# Binding a helical face of aromatic rings and acidic side chains

How do you grip a surface that is both oily and charged? Our target, a four helix bundle protein from the Bacteroidota/Chlorobiota group, posed that problem. Its site mixed tryptophans, tyrosines and aliphatic side chains, which favor burial, with carboxylates, which are costly to take out of water without a partner.

Here is the target: MTDRGSVESYRDLEVWQRGIVLVERVYAVTDDFPDREQYELTSQLRRAVVAIPSNIAEGWGYSSRDQYVYYLEQARSSLLEVETQIIIAERLSYVTEETRDELLEQTTVESKMLLSLMRSLQS

And here is the starting design, a 64-residue minibinder: DEIKKLESQLNSAKELLAIVEGFYEKFKEKPNGDDPAMNESFRSLIEKYKARIAELEKQLAEAA

Predicted structure:
């Protein structure tokens, strides 16, 4: 627990909170997707985005740096899947270019924070 | 259509509440599960979703 320091504790909270905000945005955006996507793209995108804060919290819950890094890597993998699915949704006209760009800005910030946190844990 | 949209939003809010409650229960079981900042963040988020659900339920009752 304390072997990770208080600075990591503050960044952990922020990256998790941003993950939750991204989940909320994706749920709001996918509420407007066509019904035919309910068990396809809507379900896949929601599952991927929920995995982001889920993995962050899972990793934070362990005391080991190696376990934490492992789960942060899983969160980043889910983030990349979300980015791909957002691009697909715009290509299918389910979201506008503006909404796509807004969401990808959020995923970019989250990715940078995850990488920064992982780097600090591995040094 | 308005009622259907409100019902969809209510279902989404209920799903988000269940998700966050599940995260919280799993988090409390971990070695760091007593972290004050994380616990407060979970509680605050749960309260936010409960309030959203109550507001949506009120709007549905008024639309019916």
């Amino acid at each position: 627990m304390t072997d990770r320091g208080s600075v990591e504790s503050y960044r952990d909270l922020e990256v998790w909170q941003r993950g939750i905000v991204l989940v909320e945005r994706v749920y709001a955006v996918t509420d407007d997707f066509p019904d035919r996507e309910q068990y396809e793209l809507t379900s896949q995108l929601r599952r991927a985005v929920v995995a982001i804060p889920s993995n962050i919290a899972e990793g934070w819950g362990y005391s080991s740096r190696d376990q934490y890094v492992y789960y942060l890597e899983q969160a980043r993998s889910s983030l990349l899947e979300v980015e791909t699915q957002i691009i697909i949704a715009e290509r299918l006209s389910y979201v506008t270019e503006e909404t796509r760009d807004e969401l990808l800005e959020q995923t970019t910030v989250e990715s940078k924070m995850l990488l920064s946190l992982m780097r600090s844990l591995q040094s | 259509d308005e009622i259907k949209k409100l019902e969809s939003q209510l279902n989404s809010a209920k799903e988000l509440l269940a998700i966050v409650e599940g995260f919280y229960e799993k988090f409390k079981e971990k070695p760091n599960g007593d972290d004050p900042a994380m616990n407060e963040s979970f509680r605050s988020l749960i309260e936010k979703y409960k309030a959203r659900i109550a507001e949506l339920e009120k709007q549905l009752a008024e639309a019916a």

Nothing here was measured: the structures were predicted, and every statement about binding was inferred from them. A script chose the mutations and applied each to the best design so far, which I'll call the parent sequence.

## The second helix and the loop before it

We began with M38K, in the binder's second helix, where methionine lay against the target's L13, W16 and W60. Once this mutation was made, the predicted interaction was greatly strengthened. The lysine kept the W60 contact and formed a salt bridge with target D12, while binder F42 also reached W60. Lysine probably suited the spot because its hydrocarbon stem can rest on a ring while its tip meets an acid. This variant became the parent sequence.

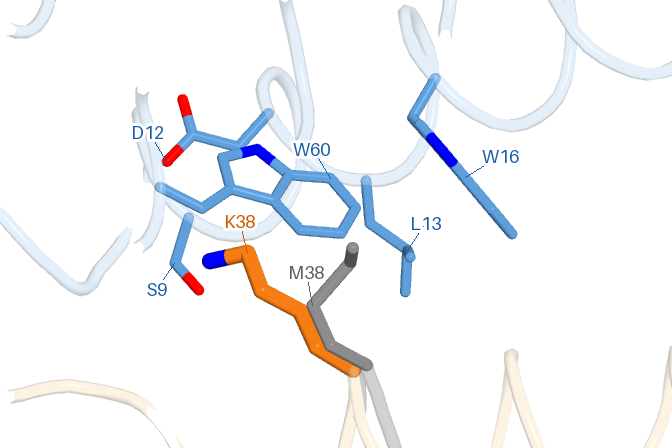
M38K beside target D12, L13, W16 and W60, with the old side chain gray, the new one orange and target residues blue. These views use one predicted model apiece and draw its polar contacts as dashes; the text follows the consensus of the predictions, so the two can differ.

D35Y changed a binder loop aspartate that only grazed target S9. Compared with the parent sequence, the binder carrying it showed a loss of predicted affinity. The tyrosine found no steady partner, and binder F42 lost target W60, although binder F23 gained target W16. The aspartate may have mattered more to the loop's shape than to direct contact.

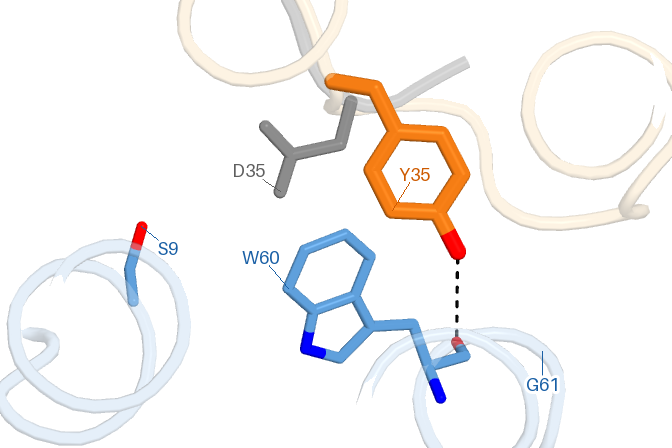
D35Y with target S9, W60 and G61.

F42V shrank a second-helix residue that leaned on target W16 and W60. In this variant, the modelled bond was about as strong as in the parent sequence, which stayed unchanged. Valine touched only W16, which binder F23 now met too, perhaps making up for the missing ring.

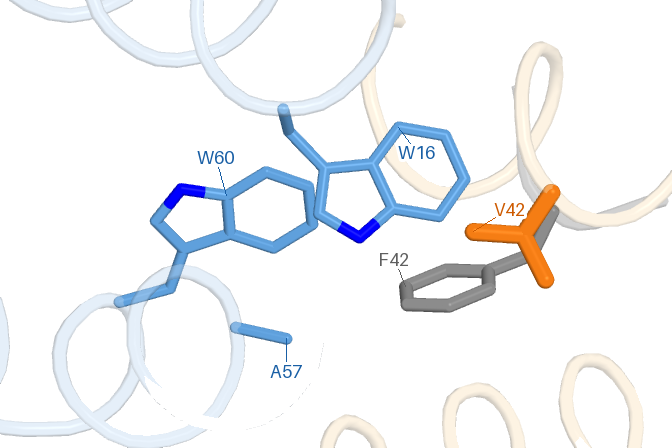
F42V with target W16, A57 and W60.

One turn along, L45M replaced a leucine resting on target W16 and I20. With methionine in place, the computed interaction was undermined. Both partners remained, so the contacts alone don't explain the result. Possibly the more flexible methionine cost more to hold still.

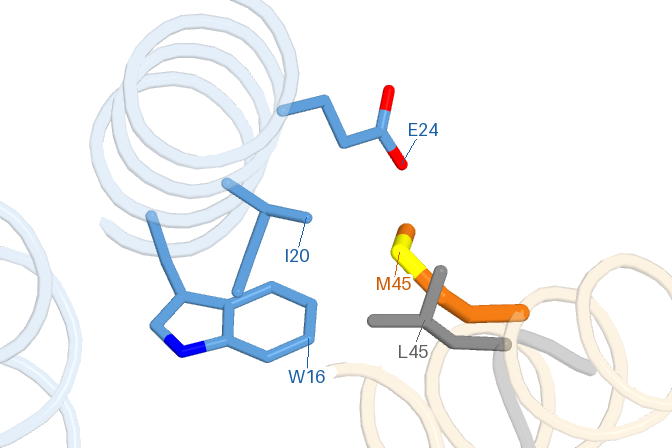
L45M with target W16, I20 and E24.

K38T exchanged the lysine that paired with target D12 and lay on W60. Relative to the parent sequence, this binder showed a large loss of predicted affinity. Threonine touched only target L13, and binder K30 lost its salt bridge to target E58. Binder F23 gained target W16 and I20, and binder K4 paired with the target's own D35, but these additions apparently could not replace what was lost.

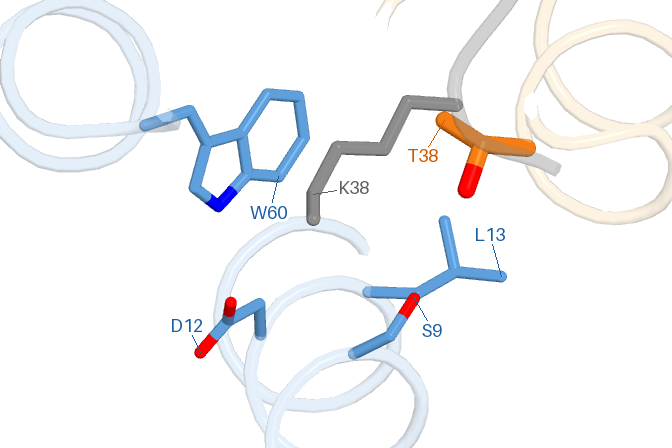
K38T with target D12, L13 and W60.

## The loop and the helices on either side

K30G removed a binder loop side chain that formed a salt bridge with target E58 and lay against G61. In this variant, the bond was predicted to be far weaker than in the parent sequence. The binder could not be placed reliably, so there were no new contacts to read. Losing the charge pair and loosening the backbone could both have contributed.

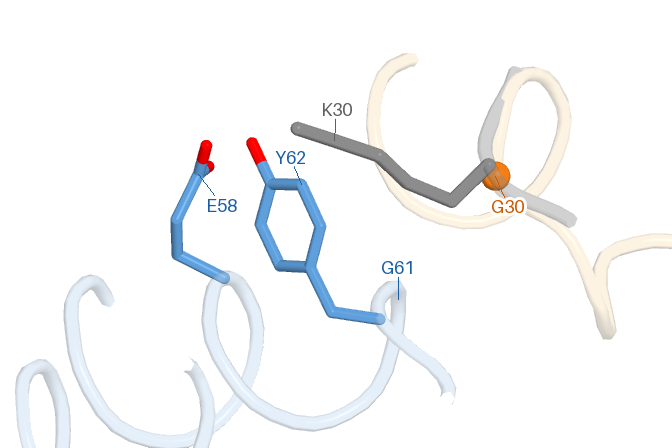
K30G, laid onto the parent sequence's pose, with target E58, G61 and Y62.

I19E altered the binder's first helix, where isoleucine met target V50. Once glutamate was introduced, the modelled interaction was severely undermined, and no dependable binding arrangement emerged. A likely reason is the cost of burying a carboxylate against valine, which offers it neither a countercharge nor a side-chain hydrogen bond.

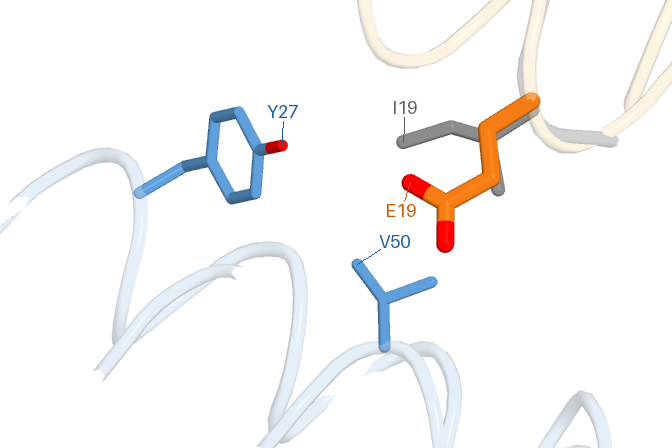
I19E, superimposed on the parent sequence's pose, with target Y27 and V50.

D35T brought us back to the loop aspartate that brushed target S9. Against the parent sequence, this binder showed a steep drop in predicted affinity, and its position on the target was uncertain. So faint a contact cannot explain that. Since tyrosine had also fared worse, the aspartate may have supported the loop's conformation.

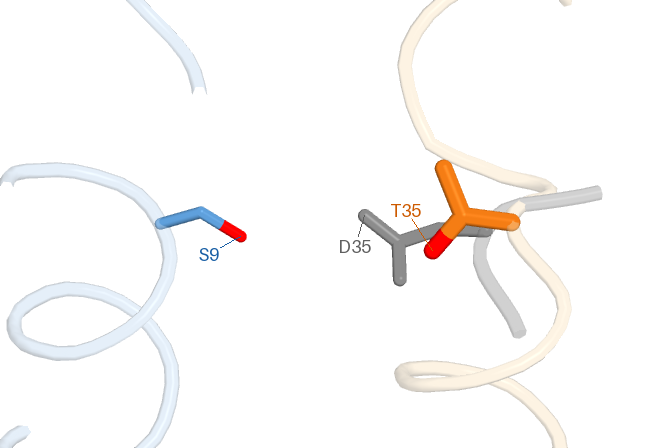
D35T, laid onto the parent sequence's pose, with target S9.

K38I put a branched hydrocarbon where lysine engaged target D12 and W60. Here the computed bond was far weaker than in the parent sequence. Isoleucine kept W60 but could not pair with D12, which probably mattered. Elsewhere, binder F42 lost W60 and binder K26 lost its salt bridge to target E58, while binder K30 added contacts with E58.

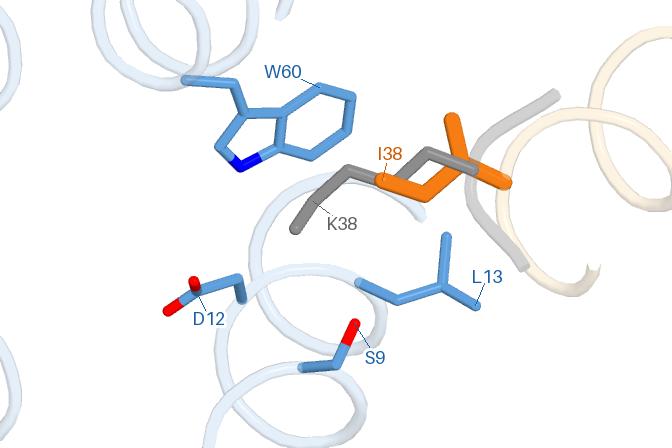
K38I with target D12, L13 and W60.

K38P replaced that same lysine, the partner of target D12 and W60. With this mutation made, the predicted interaction was weakened, though less drastically than with threonine or isoleucine. Proline touched W60, binder K4 paired with target D35, and binder K30 hydrogen-bonded to the backbone of target E58. The missing D12 salt bridge again offered a reason for the loss, but the contacts don't explain why proline cost less.

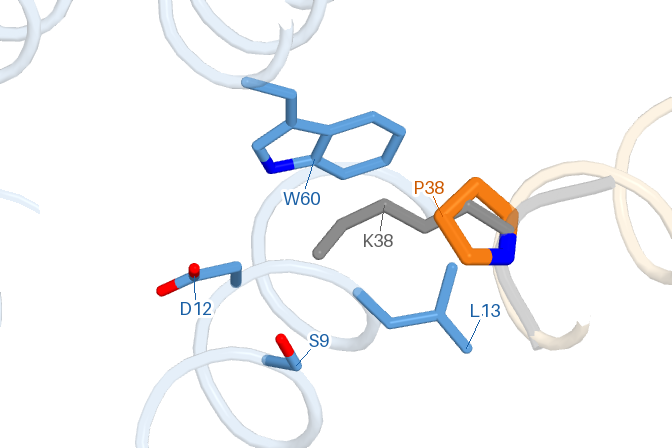
K38P with target D12, L13 and W60.

In the first helix, L16M changed a leucine that sat against target Y27. Compared with the parent sequence, the resulting binder lost predicted affinity. Methionine contacted target V23 instead, suggesting that leucine's fit against the aromatic ring was worth more.

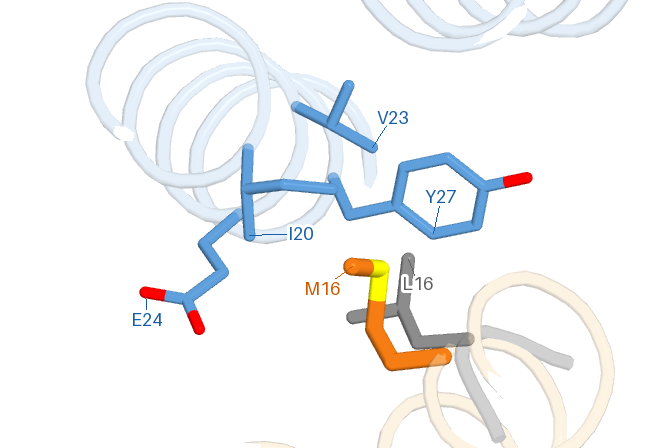
L16M with target I20, V23, E24 and Y27.

In the second helix, S41F replaced a serine that touched target L13 and hydrogen-bonded to Q17. In this variant, modelled binding was much weaker than in the parent sequence. Phenylalanine kept L13 but gave up the hydrogen bond, and binder K26 lost its pairing with target E58. Binder L16 and K38 gained contacts with target E24 and L13, respectively. The position seemed to call for something small and polar.

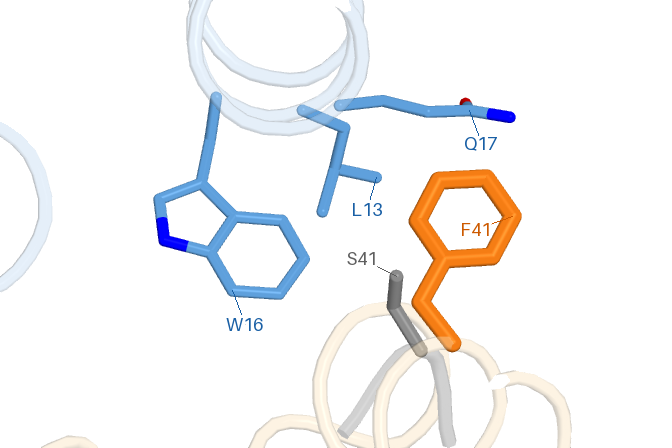
S41F with target L13, W16 and Q17.

K38L again changed the lysine spanning target D12 and W60. Once leucine stood there, the computed interaction was greatly undermined. Leucine lay against target L13 and W60, and binder F23 reached target I20. Like the starting methionine and every other alternative tried here, it offered nonpolar contact without a charge, pointing to the D12 salt bridge as lysine's likely advantage.

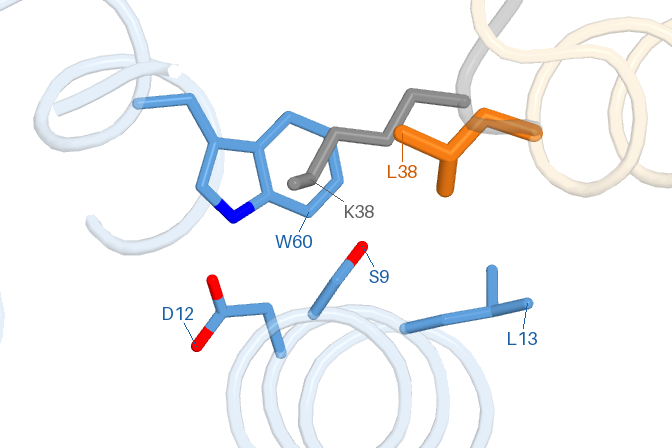
K38L with target D12, L13 and W60.

## The patch from target V50 to G61

K30Y substituted the loop lysine that contacted target E58 and G61. In comparison to the parent sequence, this binder showed a large loss of expected affinity, and no trustworthy placement was found. With tiny glycine and bulky tyrosine faring alike, the lost positive charge was the simplest explanation.

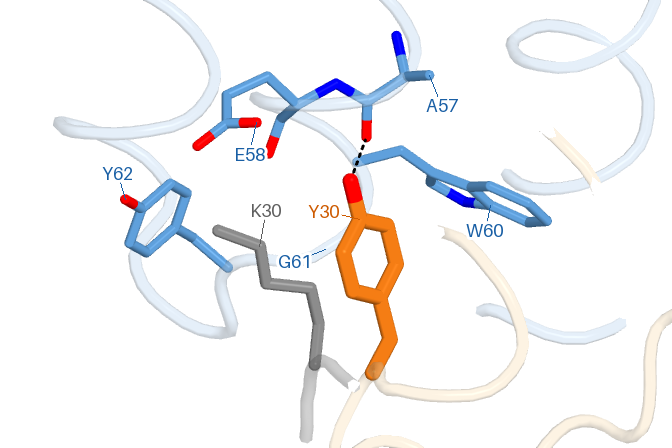
K30Y, overlaid on the parent sequence's pose, with target E58, W60, G61 and Y62.

K26R changed a first-helix lysine that also paired with target E58. In this variant, the predicted bond was about as strong as in the parent sequence, and the mutation was not carried forward. Arginine only skimmed target S54 and E58. Perhaps this salt bridge contributed little, or a nearby positive charge was enough.

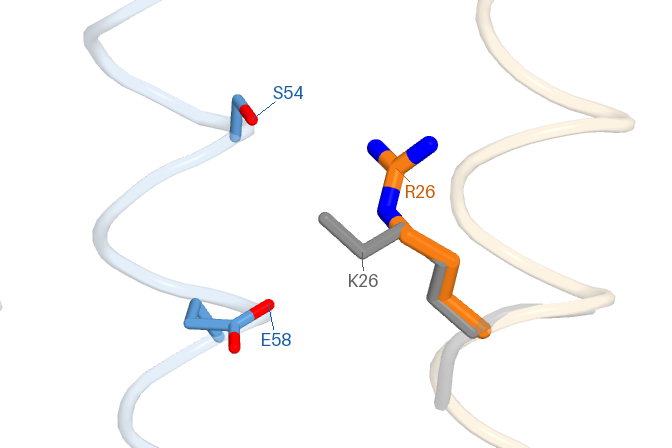
K26R with target S54 and E58.

F23L trimmed a first-helix phenylalanine that covered target V50, P53 and S54. Once it was made, the predicted interaction was strengthened, and the variant became the parent sequence. Leucine touched only S54, and binder S12 lost its hydrogen bond to target D31. Those contacts don't explain the gain, though a smaller side chain may have let the helices settle together more comfortably.

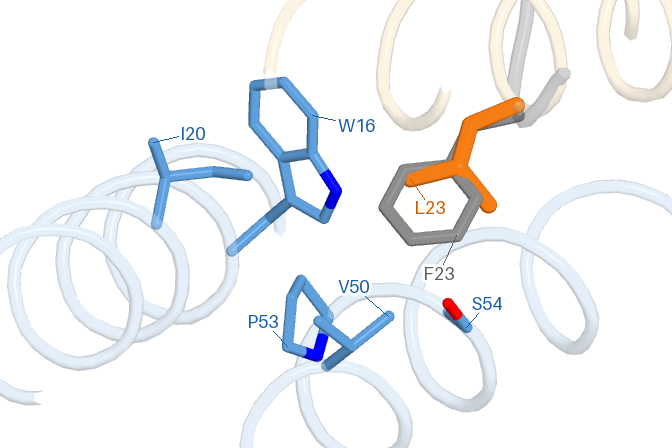
F23L with target W16, I20, V50, P53 and S54.

## The whole interface

The best design carried M38K+F23L and was predicted to bind far better than the starting design, with a confidently modelled interface.

Its sequence was: DEIKKLESQLNSAKELLAIVEGLYEKFKEKPNGDDPAKNESFRSLIEKYKARIAELEKQLAEAA

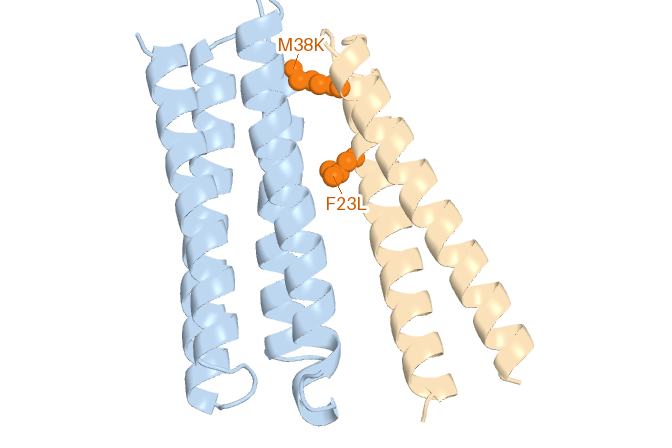
The final complex, with the target pale blue, the binder pale orange and the side chains changed by M38K+F23L as orange spheres.

So what does this target want? The predictions favored binder lysines at 38 and 30, each pairing with a target acid, D12 and E58 respectively, while resting on W60 or G61. They also favored branched hydrocarbons along the helices: binder L16 on target Y27, I19 on V50, L23 on S54, and L45 on W16 and I20. Binder position 41 did better with a small hydrogen-bonding partner for target Q17, whereas 42 accepted phenylalanine or valine, and 26 lysine or arginine.

Other contacts appeared in the final model but were never tested by mutation. These included binder K5 with target D31 and D32, binder F27 with target W60, binder N32 with the backbone of target W60 and Y62, and binder K48 and Y49 with target E24.

On the binder, the predictions argued against uncharged residues at 30 or 38, an acid at 19, a bulky ring at 41, and methionine at 16 or 45. They also favored keeping the loop's D35, even though it hardly reached the target.